# Reading a minibinder's interface with a Sphingomonas PilZ domain

Our target is a PilZ domain-containing protein from Sphingomonas, and our starting design is a 78-residue minibinder.

Target sequence: MASSAEHLGKAALRSEPRQGVLLDATVKAYRAAPLAAAVIDLSTGGAMLAADTSALHKGDEIVLDAAGKQIVATVAWSNESFFGLAFHRRLDDREMSWLKRVGRA

Starting binder: MKIFRMRDGDLTITATVTDDGVEVEVESKGGKVDRDSPFLKNVEAAARMFRNGRISRKVLIELLKRVAKDLEEVEVEQ

Modelled complex:
């Protein structure tokens, strides 16, 4: 089944909701000051966030603190105003529902 | 000062960003404003985070650009 893994064709990913959850969060790397960020897209395996990203680099391990949840992640990519996180574990359905509900409020 | 005008169906969302503030105005072509629009909620949340000092003006503008790109019509005034 390696062929379905090629997947993640952009079209398939775009069948997800057009608008993510905009959720106030904090990102904290070891020995660094917490960084305020907005979660703008969220999946069970990762998130896209907006922040002033000057102190974040690909490969950094961080803790994402959102809606009372602490999620360990690695910075998968960053640019001047956005960054992506790969979570070290997948979020379950209850965690996803909770985070999305808080973001909507 | 930057002005973002964004359309989500009959809903028009206007976000006006100044050096130290943001104003969000909403109107509907049909007269009934859909307050459950996920785009409106995201614009209001971004504005709230900026007013509370959580994100900078630069980050707010980039968030608004992203919301506008996801919509069918965009007007931006600089």
């Amino acid at each position: 089944m390696a062929s379905s893994a090629e997947h993640l064709g952009k079209a398939a990913l775009r069948s997800e909701p057009r608008q993510g959850v905009l959720l106030d969060a904090t990102v904290k790397a070891y020995r660094a000051a917490p960084l305020a960020a907005a979660v703008i897209d969220l999946s069970t395996g990762g998130a896209m966030l907006a922040a002033d990203t000057s102190a974040l680099h690909k490969g950094d391990e961080i803790v994402l603190d959102a809606a009372g949840k602490q999620i360990v992640a690695t910075v998968a990519w960053s640019n001047e105003s956005f960054f992506g996180l790969a979570f070290h574990r997948r979020l379950d359905d209850r965690e996803m529902s909770w985070l999305k509900r808080v973001g909507r409020a | 000062m930057k002005i973002f005008r964004m359309r989500d169906g009959d809903l028009t969302i206007t976000a006006t960003v100044t050096d130290d503030g943001v104003e969000v105005e909403v109107e509907s072509k049909g007269g009934k404003v859909d307050r459950d629009s996920p785009f409106l909620k995201n614009v209001e949340a971004a504005a709230r985070m900026f007013r509370n000092g959580r994100i900078s003006r630069k980050v707010l503008i980039e968030l608004l650009k992203r919301v506008a790109k996801d919509l069918e019509e965009v007007e931006v005034e600089q």

The binder lays two helices across the target's strands and loops. From helix 1, Pro38, Phe39 and Asn42 meet the target loop spanning Gln19 to Leu22, while Met49 rests on target Asp24 and Ala38. Arg54, in the binder's connecting loop, reaches target Asp24, Ala25, Thr26 and Ala36. From helix 2, Val59, Leu63 and Arg66 cover a largely nonpolar patch, while Lys58 and Glu62 face target Glu80 to Phe82.

Every structure and binding outcome here is computed rather than measured. Each step mutates the best design so far, called the template, and is compared with it.

## Step 1: Lys41→Arg

Is Lys41→Arg, in helix 1, a gain, a loss or neutral for binding?

Result: Neutral, by prediction, so the template stays. Lysine only grazes target Arg104. Arginine hydrogen-bonds to that residue's backbone but also brings two positive charges close together, and the effects may cancel.

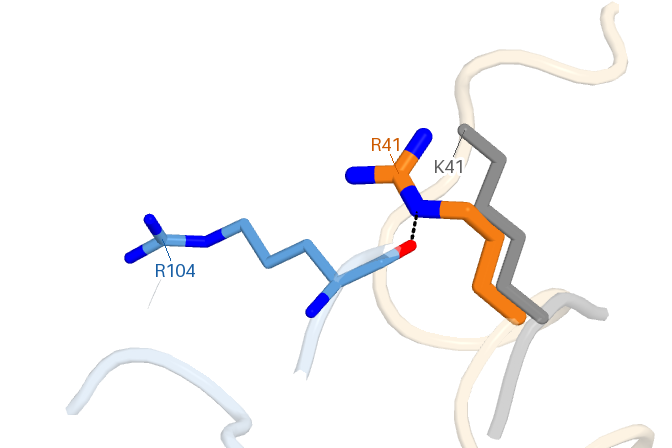
Lys41→Arg beside target Arg104, with the old side chain gray, the new one orange and target residues blue. Each close-up shows one of several predicted models, with close polar atoms joined by dashes; the description keeps to bonds found in a majority of the models.

## Step 2: Arg54→Ala

Does Arg54→Ala, in the connecting loop, strengthen the binder's hold?

Result: No, predicted binding gets far weaker, and the mutation is dropped. Arginine forms a salt bridge with target Asp24, hydrogen-bonds to Thr26 and the Ala25 backbone, and lies against Ala36. Alanine's methyl group cannot supply those polar bonds, and the variant has no reliable placement on the target. We can infer that Arg54 is an anchor.

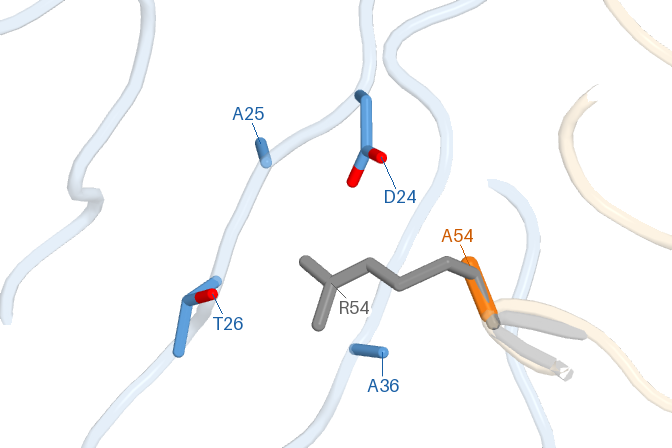
Arg54→Ala, laid onto the earlier pose, with target Asp24, Ala25, Thr26 and Ala36.

## Step 3: Glu62→Arg + Asp70→Ser

Suppose we swap in Glu62→Arg + Asp70→Ser. Is that an upgrade?

Result: No, a large predicted downgrade, and the template stands. Glu62 in helix 2 rests against target Ser81 and Phe82, while Asp70, in a loop, skims target Arg18 and Gln19. With both acids gone, the binder's position becomes uncertain. Arginine may be too bulky at 62, but we cannot separate the two mutations.

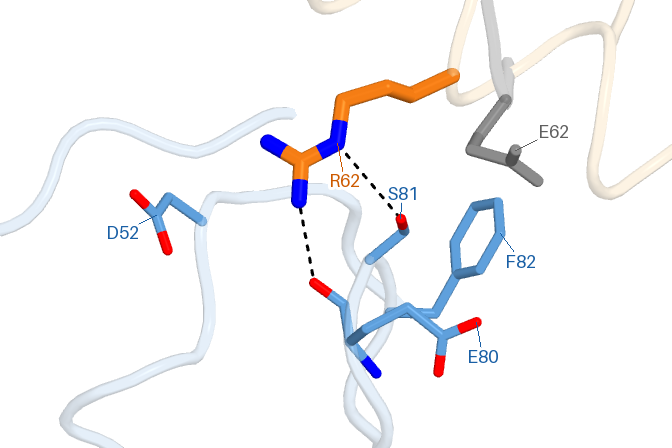
Glu62→Arg with target Asp52, Glu80, Ser81 and Phe82.

## Step 4: Leu63→Val

If we make Leu63→Val in helix 2, does binding suffer?

Result: No, it is predicted to hold steady, and we keep leucine. Leucine nestles against target Leu22, Ala38 and Ala50, whereas the shorter valine only brushes Leu22, Ala50 and Phe82. This patch apparently tolerates a looser fit from a side chain that remains hydrophobic.

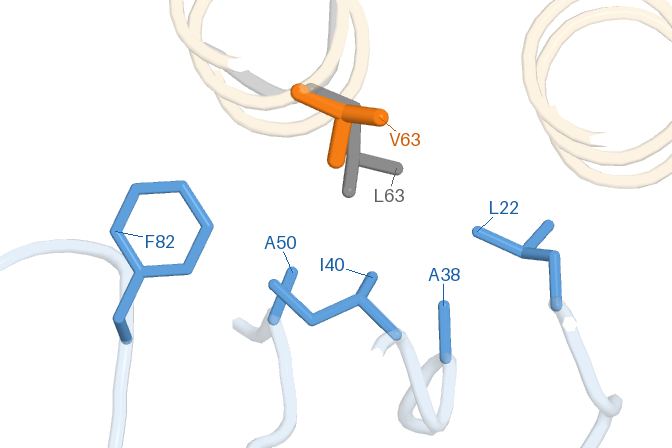
Leu63→Val with target Leu22, Ala38, Ile40, Ala50 and Phe82.

## Step 5: Ala45→Val + Arg54→Trp

What should we expect from Ala45→Val + Arg54→Trp, relative to the template?

Result: Binding is predicted to be severely impaired, so neither is kept. Ala45 in helix 1 lightly touches target Leu22. Tryptophan at 54 offers bulk, but no positive charge for target Asp24, and no convincing complex emerges. Given step 2, losing arginine could explain this, though valine's share is unknown.

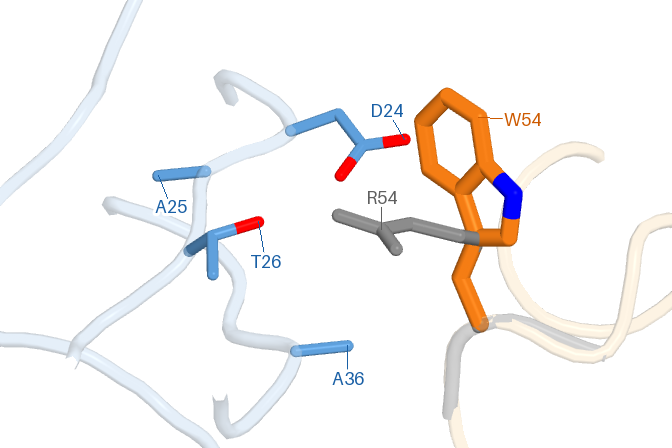
Arg54→Trp, laid onto the earlier pose, with target Asp24, Ala25, Thr26 and Ala36.

## Step 6: Glu62→Asp

Would you call Glu62→Asp, in helix 2, a gain, a loss or neutral?

Result: A predicted gain, and this becomes the template. Aspartate preserves glutamate's contact with target Ser81 and Phe82 and adds a hydrogen bond to Ser81. Being one carbon shorter probably places its carboxylate better. Elsewhere, binder Asn42 gains a hydrogen bond to the target Leu22 backbone, and binder Arg66 now meets target Phe82.

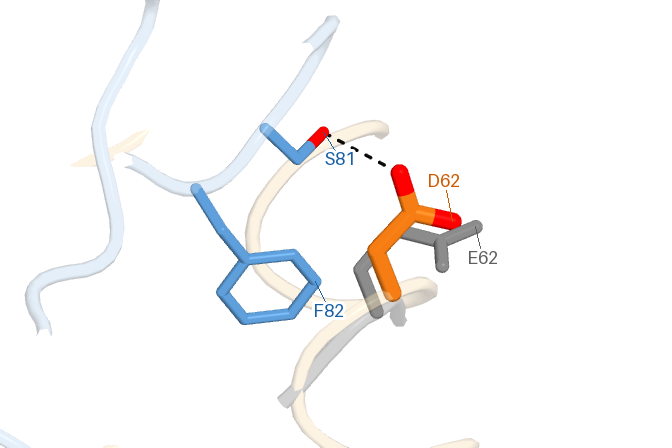
Glu62→Asp with target Ser81 and Phe82.

## Step 7: Ala45→Met + Lys58→Asp + Val59→Ile + Arg66→Trp

Does Ala45→Met + Lys58→Asp + Val59→Ile + Arg66→Trp, spread over both helices, tighten the hold?

Result: No, predicted binding stays roughly where it was, as does the template. Methionine, like Ala45, contacts target Leu22. Aspartate at 58 gives up the salt bridge to target Glu80, while isoleucine extends Val59's reach from target Ala50 and Ala51 to include Asp52 and Ser81. Tryptophan at 66 trades target Met48 and Phe82 for Gln19 and Ile40.

The whole binder shifts, with its Phe39 gaining target Gln19 and its Leu63 losing target Ile40. New packing may offset the lost salt bridge.

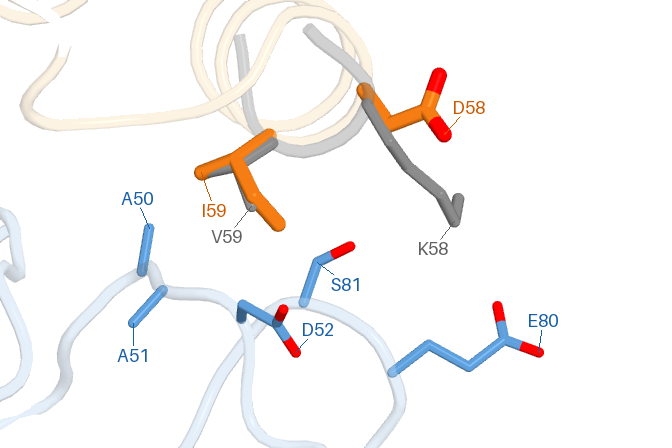
Val59→Ile and Lys58→Asp with target Ala50, Ala51, Asp52, Glu80 and Ser81.

## Step 8: Asp62→Leu + Arg66→Val

Would Asp62→Leu + Arg66→Val, both in helix 2, be an upgrade?

Result: No, a steep predicted downgrade, and we discard it. Leucine cannot replace aspartate's hydrogen bond to target Ser81, and valine is probably too short to cover target Met48 and Phe82 as arginine does. The variant cannot be placed with confidence, and either mutation could be responsible.

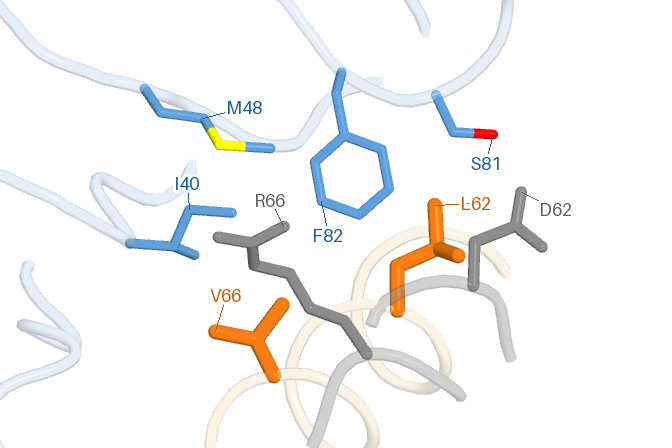
Arg66→Val and Asp62→Leu with target Ile40, Met48, Ser81 and Phe82.

## Step 9: Asn42→Arg + Ala46→Ser + Arg54→Glu + Arg66→Ala

If we make Asn42→Arg + Ala46→Ser + Arg54→Glu + Arg66→Ala, does binding suffer?

Result: Yes, predicted binding suffers badly, and the template stays. In helix 1, Asn42 hydrogen-bonds to the backbone of target Gly20 and Leu22, and Ala46 skims Leu22. Glutamate at 54 would face the like-charged target Asp24, and alanine at 66 removes most of the side chain covering target Met48 and Phe82. No dependable pose remains. Losing Arg54 may suffice, so we learn little about the others.

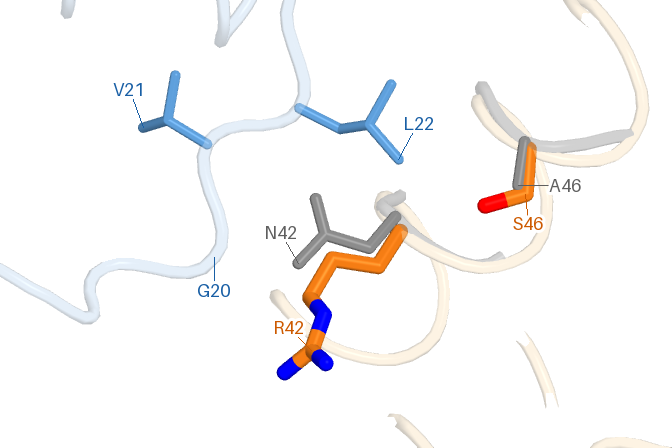
Asn42→Arg and Ala46→Ser, laid onto the earlier pose, with target Gly20, Val21 and Leu22.

## Step 10: Lys32→Val + Arg66→Tyr

How is Lys32→Val + Arg66→Tyr expected to compare with the template?

Result: Binding is likely improved, and both mutations carry forward. Loop position 32 makes no lasting target contact with either residue. Tyrosine in helix 2 retains arginine's contacts with target Met48 and Phe82 and adds Ile40, a nonpolar surface well suited to an aromatic ring. Binder Val59 gains target Asp52, while binder Leu63 loses target Ile40. Tyrosine is a plausible contributor, but it is not tested alone.

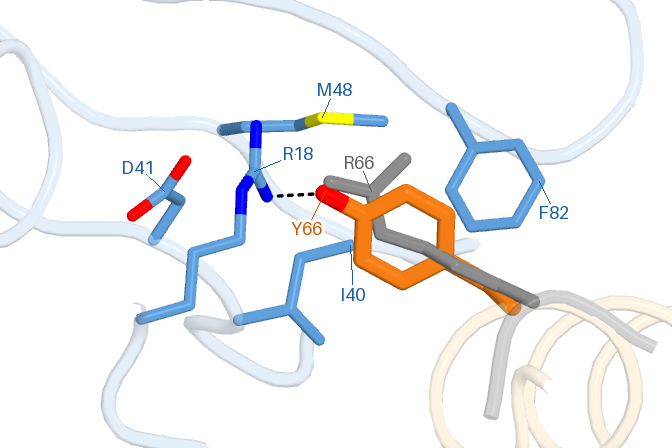
Arg66→Tyr with target Arg18, Ile40, Asp41, Met48 and Phe82.

## Step 11: Lys58→Ala

Is Lys58→Ala, in helix 2, a gain, a loss or neutral?

Result: A predicted loss, so lysine stays. Lysine lies along target Glu80 and forms a salt bridge with it, whereas alanine merely grazes target Ser81. Binder Leu63 regains target Ile40, apparently without making up the difference. The charge pair seems useful, although step 7 suggests other changes can compensate for it.

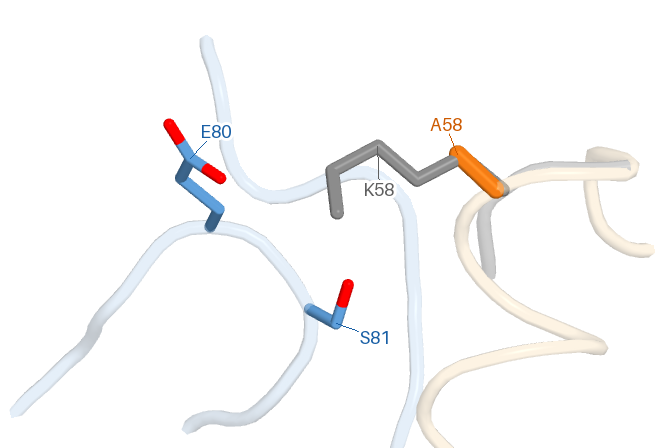
Lys58→Ala with target Glu80 and Ser81.

## Step 12: Ala15→Val + Val43→Ser + Ile55→Leu + Lys65→Glu

Does Ala15→Val + Val43→Ser + Ile55→Leu + Lys65→Glu strengthen the hold?

Result: Yes, predicted binding strengthens, and all four enter the template. Positions 15 in strand 2, 43 in helix 1 and 65 in helix 2 have no consistent target contact before or after. Leu55 in the connecting loop newly brushes target Ala50, and binder Leu63 recovers target Ile40. These small changes do not clearly explain the gain, and no single mutation can take credit.

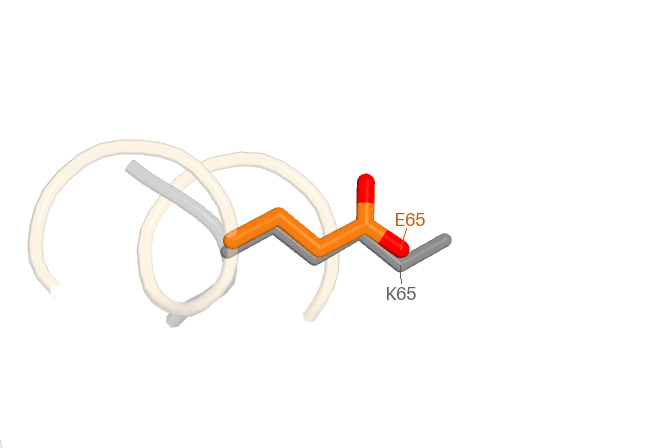
Lys65→Glu, with no target residue near enough to draw.

## Step 13: Lys41→Arg

Suppose we swap Lys41→Arg into helix 1 of this template. Is it an upgrade?

Result: No, the prediction is more of a wash, and lysine remains. Lysine holds no stable contact here. Arginine hydrogen-bonds to the target Gly20 backbone and leans against target Arg104, where repulsion may again offset the new bond.

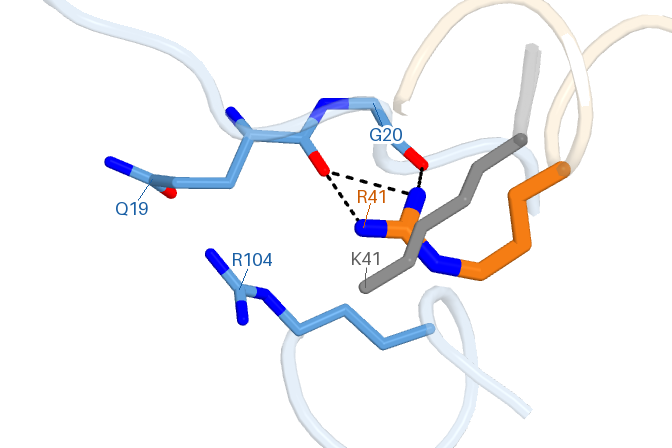
Lys41→Arg with target Gln19, Gly20 and Arg104.

## Step 14: Lys69→Leu

If we make Lys69→Leu in helix 2, does binding suffer?

Result: Yes, it is predicted to suffer, and the mutation is set aside. A charged side chain becomes hydrophobic, but neither engages the target persistently, so the contacts do not explain the loss.

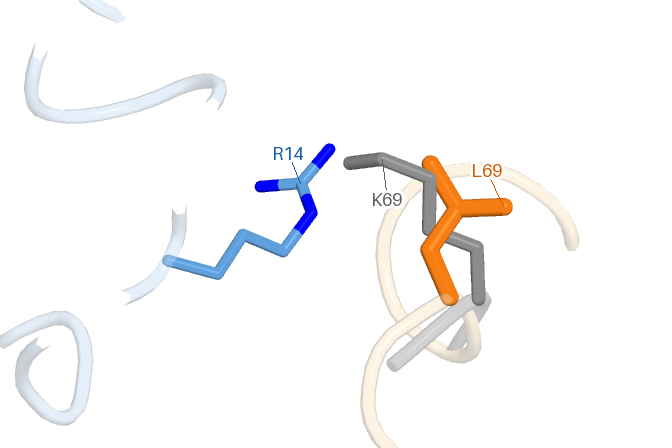
Lys69→Leu with target Arg14.

## Step 15: Ser56→Thr + Lys69→Leu

What outcome should we expect for Ser56→Thr + Lys69→Leu?

Result: Binding is likely impaired, and the template is unchanged. Neither serine nor threonine at loop position 56 maintains a target contact. Leu69 now just reaches target His7, while binder Leu63 loses target Leu22. Step 14 makes Lys69→Leu the likelier cause.

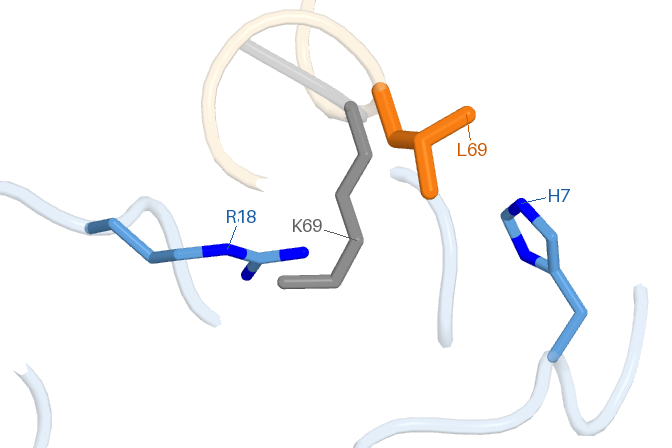
Lys69→Leu, with the old binder laid onto the new pose, beside target His7 and Arg18.

## Step 16: Lys41→Arg + Ser56→Thr

Does Lys41→Arg + Ser56→Thr count as a gain, a loss or neutral?

Result: Neutral in the prediction, so neither is adopted. Arg41 again bonds to the target Gly20 backbone and rests against target Arg104, while position 56 still has no regular partner. With step 13, this suggests that threonine changes little.

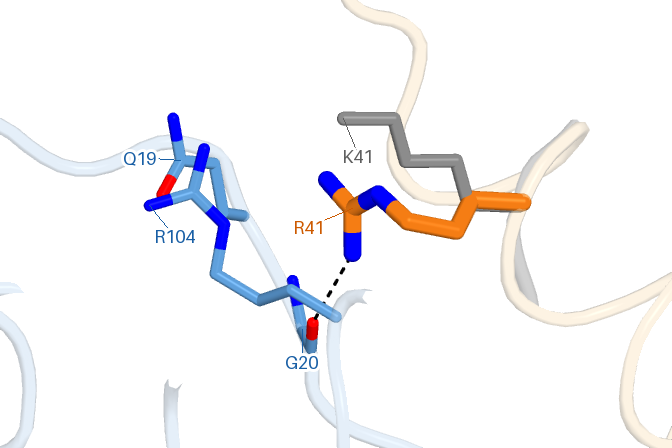
Lys41→Arg with target Gln19, Gly20 and Arg104.

## What this target wants from a binder

The best design is the template from step 12, carrying Ala15→Val + Lys32→Val + Val43→Ser + Ile55→Leu + Glu62→Asp + Lys65→Glu + Arg66→Tyr. Its interface is confidently modelled, and its predicted binding is far better than the starting design's.

Final binder: MKIFRMRDGDLTITVTVTDDGVEVEVESKGGVVDRDSPFLKNSEAAARMFRNGRLSRKVLIDLLEYVAKDLEEVEVEQ

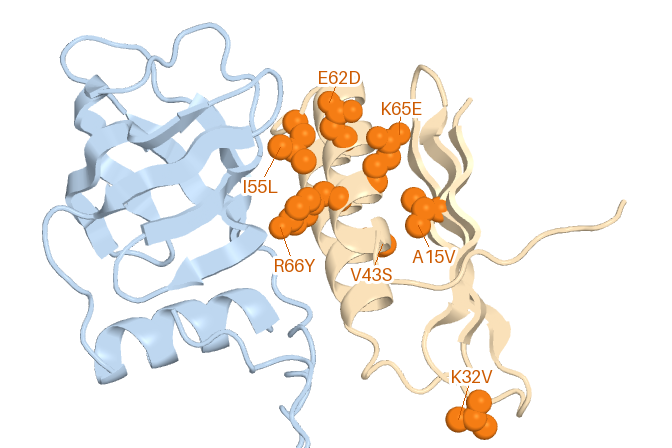
The final complex, with the target pale blue, the binder pale orange and side chains that differ from the start as orange spheres.

The predictions favor polar side chains matched to specific partners. Binder Arg54 comes first, bonding with target Asp24, Ala25 and Thr26. Position 58 benefits from a positive charge facing target Glu80, and position 62 from a short acid that hydrogen-bonds to target Ser81.

They also favor nonpolar coverage. Binder Tyr66 spans target Ile40, Met48 and Phe82, and a large side chain seems suitable there, though position 66 is never changed alone. Binder Leu63 meets target Leu22, Ile40 and Ala50, with valine tolerated, while binder Val59 covers target Ala50 and Ala51. Helix 1 completes the modelled interface, with Pro38 on target Arg18, Asn42 bonding to the target Val21 backbone, Ala45 on target Leu22, and Met49 on target Asp24 and Ala38.

The predictions argue against replacing Arg54, trimming Lys58 to alanine or putting leucine at 69. Variants with arginine or leucine at 62, or a small residue at 66, also fare badly, though always alongside other mutations. Arginine at 41 offers no predicted benefit, even with its added hydrogen bond.